# Shaping a nanobody interface against FeoA

A surface that mixes charged and nonpolar groups poses a double problem for a binder. Charges that lose their water need new polar partners, while nonpolar patches need side chains that fit closely against them. The site considered here, on the iron transport protein FeoA from Pseudomonadota, combined two arginines, a stretch of mostly small strand residues and a loop bearing serine, leucine and proline.

Target sequence: MDMSRTVVPALDLVSLPRRQRATVAAIDWTRLAVPEARRLRELGFDEGVAVEVLHRASLGSGPIACRIGRMTVALRRAVAGAVHVAPATAE

Starting nanobody: EVKLVESGGGLVQPGGSLRLSCAASGSISRFILMGWYRQTPGKQRDLVADITSDGDTGYGDSVKGRFTISRDNTKNTVYLQMNSLKPEDTAVYYCYGLANGGATYWGQGTQVTVSS

Co-folded model of the target and the binder:
């Protein structure tokens, strides 16, 4: 098993099942261009913020609709892949 | 009921320009994403361009540099300026909208034909 590899949460926004509640666990800011990082900050992505995927465009690699806090936003998949999440516990 | 209504299609010569418009009507307060897909007979719909409510744009590779998407959030309207048109741009262009609650909507399509 590759224990030397940086272990990130296996789940990111691209992989999070639709309608599963989660929280932002980490954002890989190094994967994002400056305008992309600025946009995520302006939209309120931060550790601990509630997030949920509402819809994935089935036509190729289209954007993902997600809820972040109390807002609904559209993210490009490349940007969404930088957002790592932890699923909320039931209850 | 929410409707997306396209306009501005037509016949144009190679090298020409067209401007497409898509207006949303009905009871929905805003779209978080609006844009355009196009389809030729026998093929899947391809992304042309889209724009988020906060102004982030995306383009298909074949149209980058030639097409420009813009948006008037006060009217729930999106525009596609199409320049340097080529015969391969001939297609039905569909307006697409993603609403705040996650529902998706498609327009009826408008034909664009680029032919000498």
């Amino acid at each position: 098993m590759d224990m030397s590899r940086t272990v990130v949460p296996a789940l990111d926004l691209v992989s999070l099942p639709r309608r599963q509640r989660a929280t932002v666990a980490a954002i890989d800011w190094t994967r994002l261009a400056v305008p992309e990082a600025r946009r995520l900050r302006e939209l309120g992505f931060d550790e601990g913020v509630a997030v949920e995927v509402l819809h994935r465009a089935s036509l190729g690699s289209g954007p993902i609709a997600c809820r972040i806090g109390r807002m609904t936003v559209a993210l490009r998949r490349a940007v969404a892949g930088a957002v790592h999440v932890a699923p909320a516990t039931a209850e | 009921e929410v409707k997306l209504v396209e306009s501005g299609g037509g016949l144009v010569q190679p090298g020409g320009s067209l401007r497409l418009s898509c207006a949303a009507s009905g009871s929905i307060s805003r779209f978080i994403l609006m844009g355009w897909y196009r389809q030729t007979p026998g093929k899947q719909r391809d992304l042309v361009a889209d724009i988020t409510s906060d102004g982030d744009t995306g383009y298909g590779d074949s149209v980058k540099g030639r097409f420009t998407i813009s948006r008037d959030n006060t009217k729930n309207t999106v525009y596609l300026q199409m320049n340097s048109l080529k015969p391969e741009d001939t297609a039905v262009y569909y307006c697409y909208g993603l609403a705040n609650g996650g529902a998706t909507y498609w327009g009826q399509g408008t034909q664009v034909t680029v032919s000498s």

Structures and binding changes alike were computed rather than measured, and reflect a model's assessment of each variant's interface. Numbering runs sequentially along each chain and follows no antibody scheme.

In the starting complex, the binder's Asp50, Asp54 and Asp56, all in CDR2, formed salt bridges with the target's Arg39 or Arg76. From CDR1, Ile32 lay against target residues 72 to 74, and Leu33 against Pro63. In CDR3, Leu98 met the target's Ala65 and Thr104 its His55, while framework residues Tyr37 and Trp106 covered its Leu59. Each variant carried one substitution in the binder and was compared with the parent sequence, meaning the best design up to that point.

## CDR2 and the target's arginines

The D56Q substitution was predicted to weaken binding. In the parent, Asp56 packed against the target's Arg39 and held Arg76 through both a salt bridge and a backbone hydrogen bond. Glutamine is longer and uncharged, so it could not preserve the salt bridge, and the variant could not be placed reliably on the target.

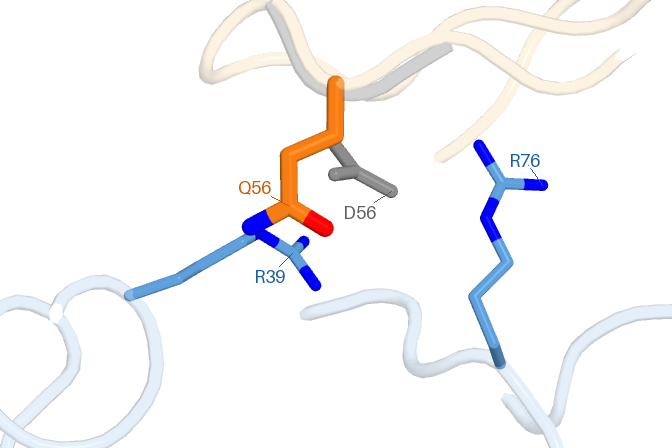
D56Q laid onto the parent's pose near Arg39 and Arg76, with the old side chain gray, the new one orange and target residues blue. Here and below, any dashes link polar atoms that lie close in one sampled model; only those that persist from model to model count as bonds in the text.

With D56L, predicted affinity also fell, and no dependable complex emerged. Leucine branches at the same carbon as aspartate but has methyl groups in place of oxygens. It probably left the two target arginines without a charge partner between them.

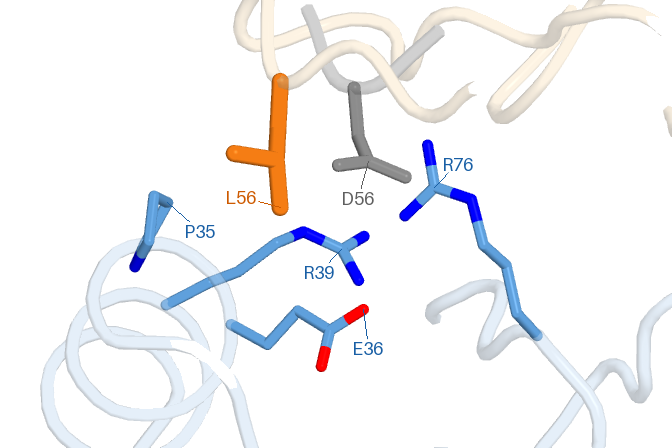
D56L with the target's Pro35, Glu36, Arg39 and Arg76.

G58N, two positions along CDR2, raised predicted affinity. Glycine had only grazed the target's Arg76, whereas asparagine packed against it, plausibly filling space beside the existing salt bridges. Elsewhere, the binder's Leu33 gained contact with the target's Ala74 and its Tyr96 with Pro63, although Asp54 stopped packing against Arg39. The benefit may therefore have included a small resettling of the whole interface. This variant became the parent sequence.

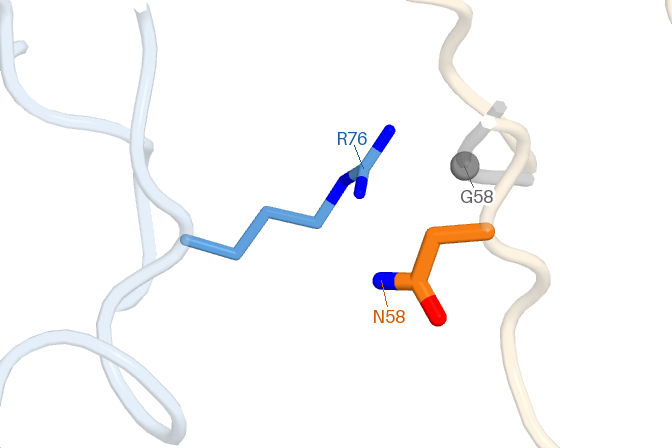
G58N beside the target's Arg76.

## CDR3 near the target's His55

G102E left predicted binding essentially unchanged and was not kept. The binder's Gly102 had brushed the target's His55 and Ala65; glutamate brushed only His55, and the binder's Tyr96 lost its packing on Pro63. The added charge found no evident partner.

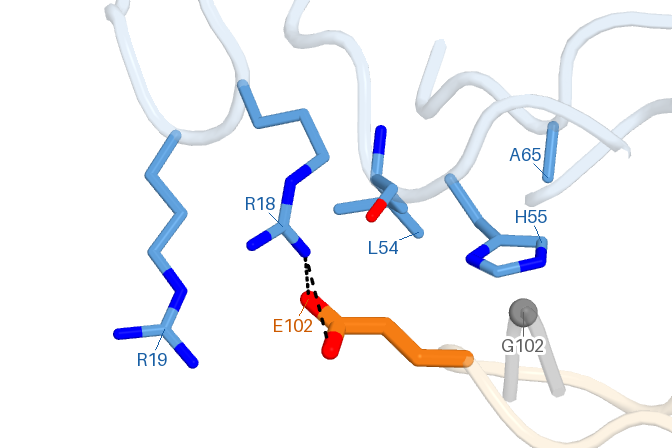
G102E with the target's Arg18, Arg19, Leu54, His55 and Ala65.

T104D made the nanobody far less likely to bind, by the model. Thr104 had rested against the target's His55, and the aspartate variant had no trustworthy pose. In this parent, the loop may have been unable to bring a carboxylate to suitable hydrogen bond donors.

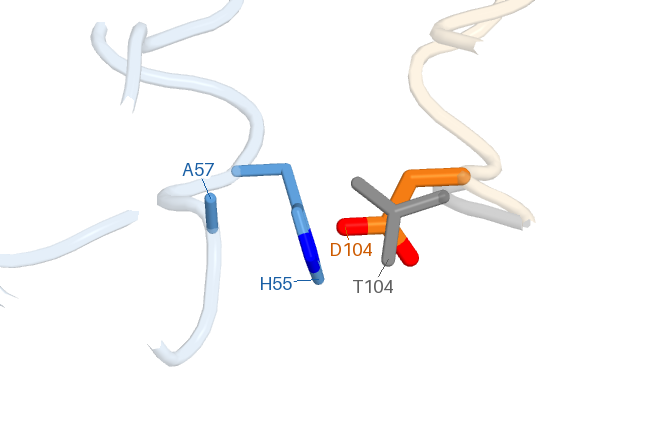
T104D laid onto the parent's pose near the target's His55 and Ala57.

## Around the target's Pro63 and Arg76

When D56L was made in the parent carrying Asn58, predicted affinity dropped steeply and the binding mode became uncertain. Asn58 packed on the target's Arg76, but this neutral contact apparently could not replace the salt bridge from Asp56.

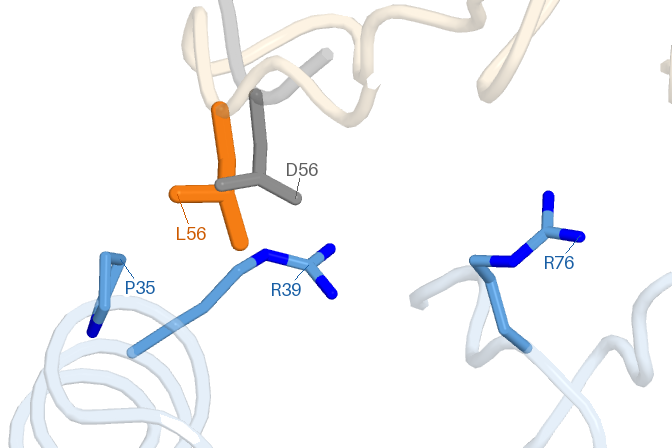
D56L with the target's Pro35, Arg39 and Arg76.

Predicted binding was much weaker with L33I in CDR1. Leu33 had packed against the target's Pro63 and Ala74, while its isomer gave no reliable complex. Isoleucine branches closer to the backbone, so the loss suggested that this patch selected for shape as well as nonpolar character.

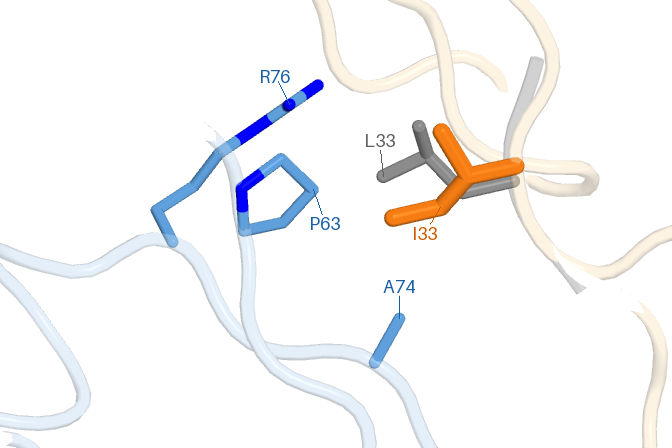
L33I with the target's Pro63, Ala74 and Arg76.

G102N made no appreciable difference to predicted affinity. Asparagine packed against the target's Leu54 and His55, more contact than glycine had made, but the binder's Tyr96 again lost its packing on Pro63. Gain and loss may have offset each other, and the parent kept Gly102.

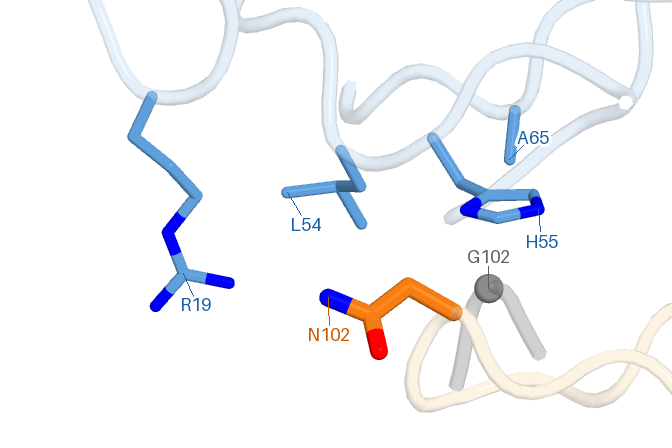
G102N with the target's Arg19, Leu54, His55 and Ala65.

Y96F, at the base of CDR3, was predicted to weaken binding severely. Tyr96 had lain against the target's Pro63, and removing just its hydroxyl group left the pose unresolved. Phenylalanine should also pack well on proline, so the known contact did not explain the result.

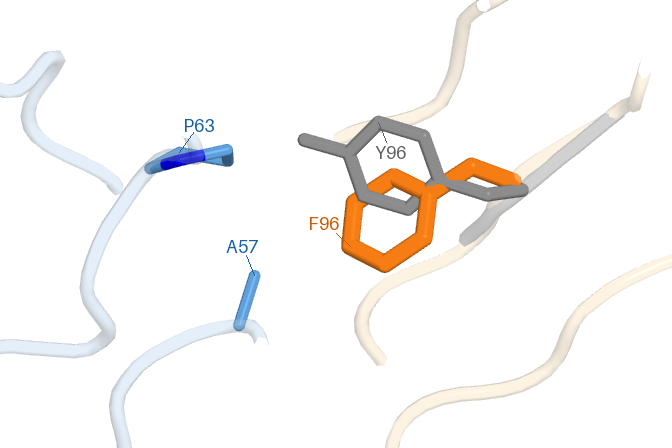
Y96F laid onto the parent's pose near the target's Ala57 and Pro63.

Predicted affinity fell with D56E, which retained the negative charge but added a methylene group. No credible pose replaced the one in which Asp56 met the target's Arg39 and Arg76. Together with the glutamine and leucine variants, this implied that the position needed both a carboxylate and aspartate's short reach.

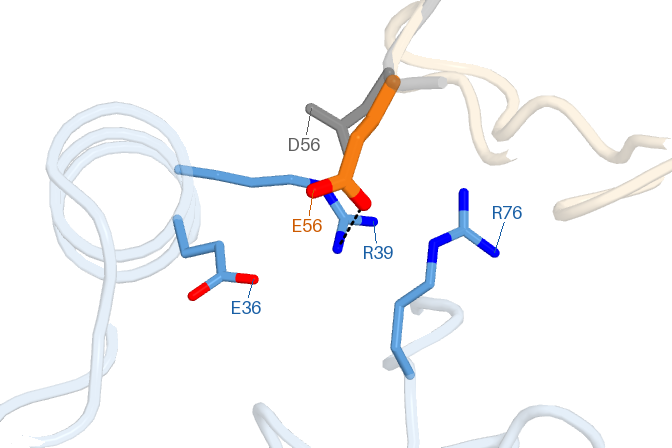
D56E with the target's Glu36, Arg39 and Arg76.

The L98G variant was much less likely to bind, according to the model, and had no well-defined placement. Leu98 in CDR3 had covered the target's Ala65. A residue as small as alanine depends on its partner for bulk, so glycine probably left a gap, and may also have loosened the loop.

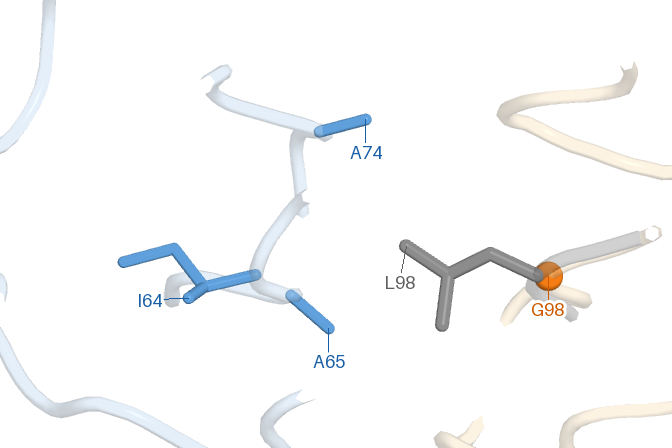
L98G laid onto the parent's pose near the target's Ile64, Ala65 and Ala74.

N58R brought a large fall in predicted affinity. Where the binder's Asn58 had packed against the target's Arg76, arginine yielded no convincing complex. Glycine had been tolerated here and asparagine favored, so crowding and repulsion between like charges were plausible causes.

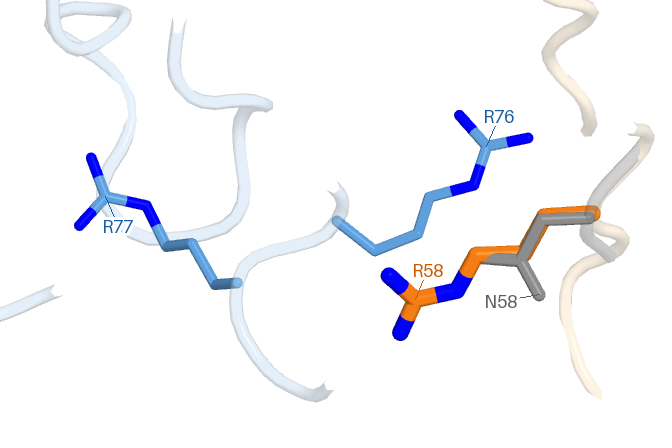
N58R with the target's Arg76 and Arg77.

## The CDR3 backbone and the CDR2 side chains

A103G was predicted to strengthen binding. Ala103 had made no persistent contact with the target, and glycine only just reached its His55. So light a touch hardly explained the gain. Removing the methyl group may instead have let CDR3 adopt a backbone conformation better suited to this edge of the site. The parent sequence now carried both G58N and A103G.

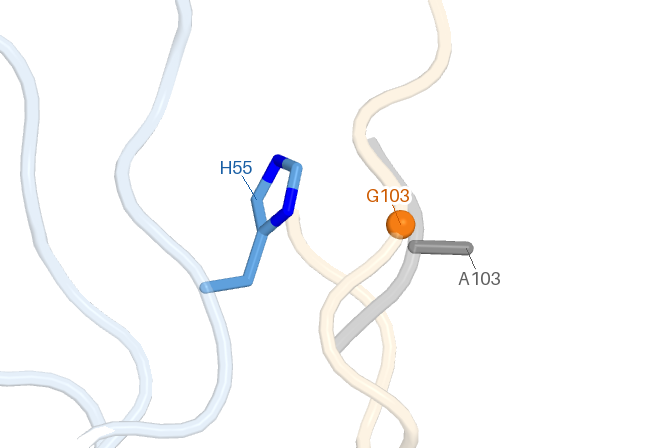
A103G beside the target's His55.

In this parent, D56L once more made predicted binding far weaker, with no reliable pose. Asp56 had still been making the same contacts with the target's Arg39 and Arg76, and the change in CDR3 had evidently not eased the dependence on them.

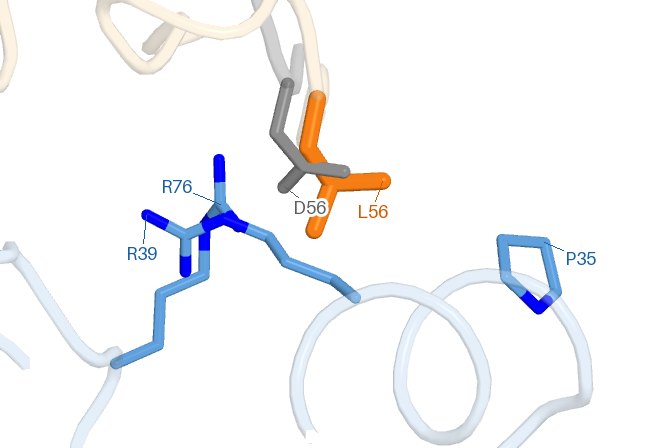
D56L with the target's Pro35, Arg39 and Arg76.

G102E, now next to Gly103, lowered predicted affinity. Both glycine and glutamate merely skimmed the target's His55, and the binder's Trp106 even gained a hydrogen bond to the target's Ser58. These contacts did not account for the decline, but a substitution that had been neutral earlier had become unfavorable beside a different neighbor.

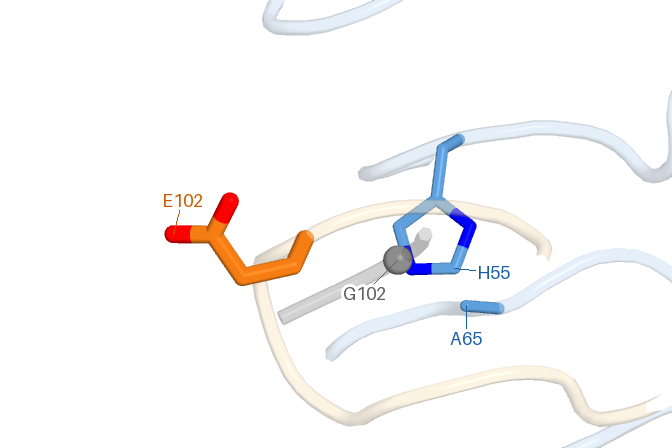
G102E with the target's His55 and Ala65.

With T52G in CDR2, predicted affinity fell sharply and the nanobody could not be positioned with confidence. Thr52 had made only glancing contacts with the target's Arg39, Ala74 and Arg76. Its importance may have lain in filling the space among them, or in steadying the loop that presented the binder's aspartates.

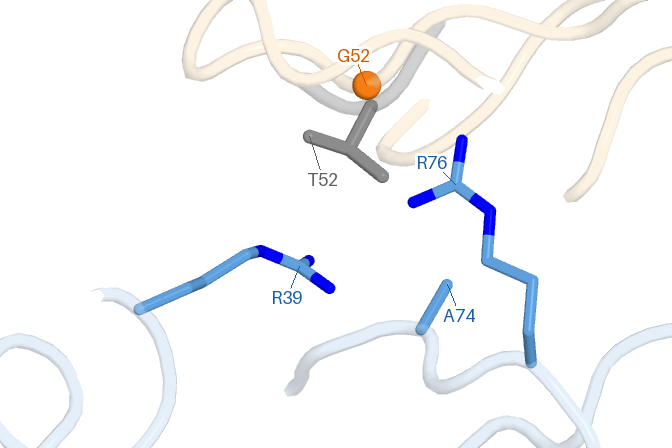
T52G with the target's Arg39, Ala74 and Arg76.

The charge reversal D56R left the nanobody far less likely to bind, by the model. It removed the salt bridge to the target's Arg76 and introduced a long cationic side chain where Arg39 also lay, and no dependable pose was found. The result fitted a need for a short, acidic residue.

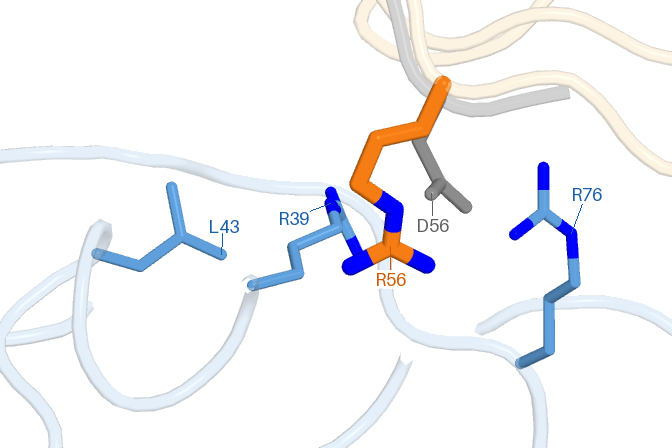
D56R laid onto the parent's pose near the target's Arg39, Leu43 and Arg76.

When T104D was introduced beside Gly103, predicted affinity rose. In this parent, Thr104 had formed a hydrogen bond with the target's His55. Aspartate instead packed against the target's Ala57 and made hydrogen bonds to both the backbone and side chain of its Ser58, which also gained a hydrogen bond from the binder's Trp106.

The earlier T104D variant, with its large predicted loss, differed from this one only in having alanine at position 103. Glycine probably gave the backbone the freedom to deliver the carboxylate to these donors. T104D joined the parent sequence.

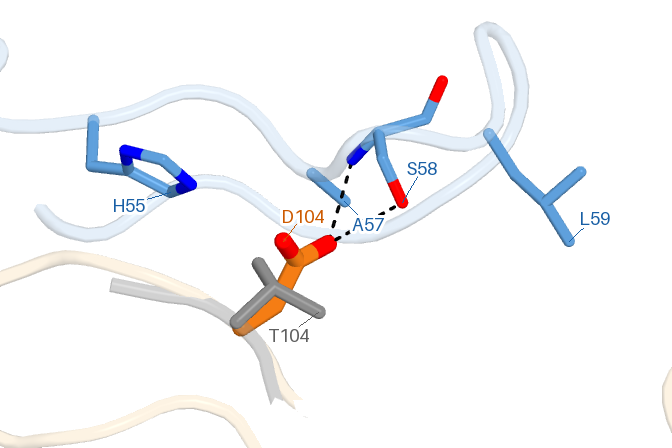
T104D with the target's His55, Ala57, Ser58 and Leu59.

For I51D in CDR2, predicted binding stayed about level. Ile51 had scarcely reached the target's Arg76, and aspartate made no lasting target contact. An extra negative charge in this loop apparently offered nothing unless it met an arginine, and the substitution was not retained.

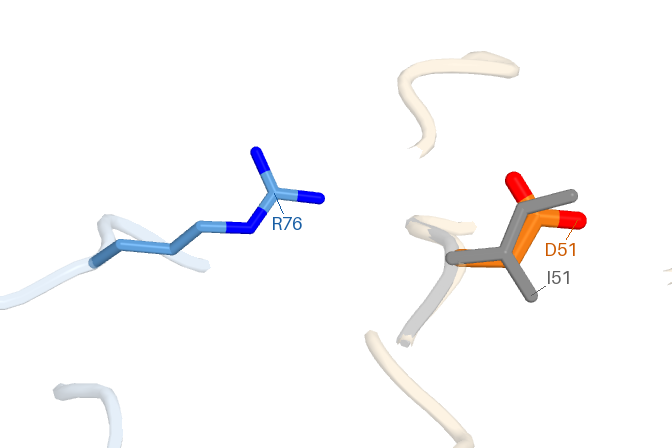
I51D near the target's Arg76.

## The assembled interface

The best design combined G58N, A103G and T104D. Its predicted binding was much stronger than that of the starting nanobody, and its interface was modelled with confidence.

Final nanobody: EVKLVESGGGLVQPGGSLRLSCAASGSISRFILMGWYRQTPGKQRDLVADITSDGDTNYGDSVKGRFTISRDNTKNTVYLQMNSLKPEDTAVYYCYGLANGGGDYWGQGTQVTVSS

In this complex, the binder's Gly103 formed a backbone hydrogen bond with the target's His55, Thr52 packed against Arg39, and Leu98 spanned Pro63 and Ala65.

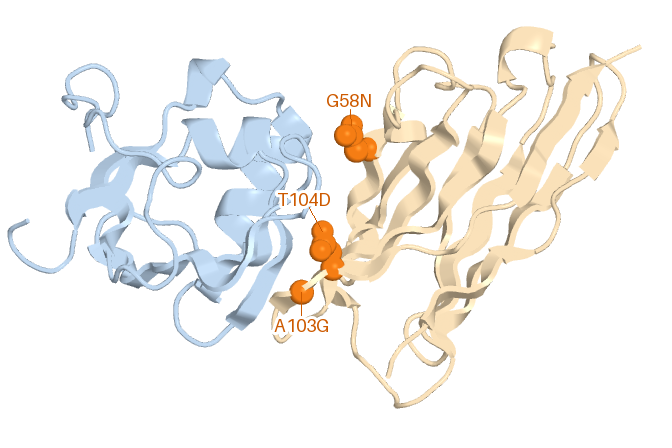
The whole final complex, with the target pale blue, the binder pale orange and the side chains that differ from the start as orange spheres.

## What the FeoA site asks of a binder

At the target's Arg39 and Arg76, the predictions favored short, well-placed carboxylates. The binder's Asp54 paired with Arg39, and its Asp50 and Asp56 with Arg76, although only Asp56 was varied. Longer, neutral and positive replacements there all lowered predicted affinity. Nearby, the predictions favored threonine over glycine at position 52, and a compact, neutral asparagine over glycine or arginine at 58.

Across the target's Pro63, Ala65 and Ala74, they favored closely fitted packing from the binder's Leu33, Tyr96 and Leu98. Neither removing bulk at 98 nor making conservative exchanges at 33 and 96 was tolerated. The binder's Ile32 also packed on this patch, and its Tyr37 and Trp106 on the target's Leu59, though none of these was substituted.

Along the target's His55 to Ser58, the predictions favored glycine at binder position 103 followed by a hydrogen-bonding aspartate at 104. They argued against that aspartate while Ala103 remained, and gave no reason to add a side chain at 102 or a charge at 51. A carboxylate was predicted to help only where the binder could bring it to a partner on the target.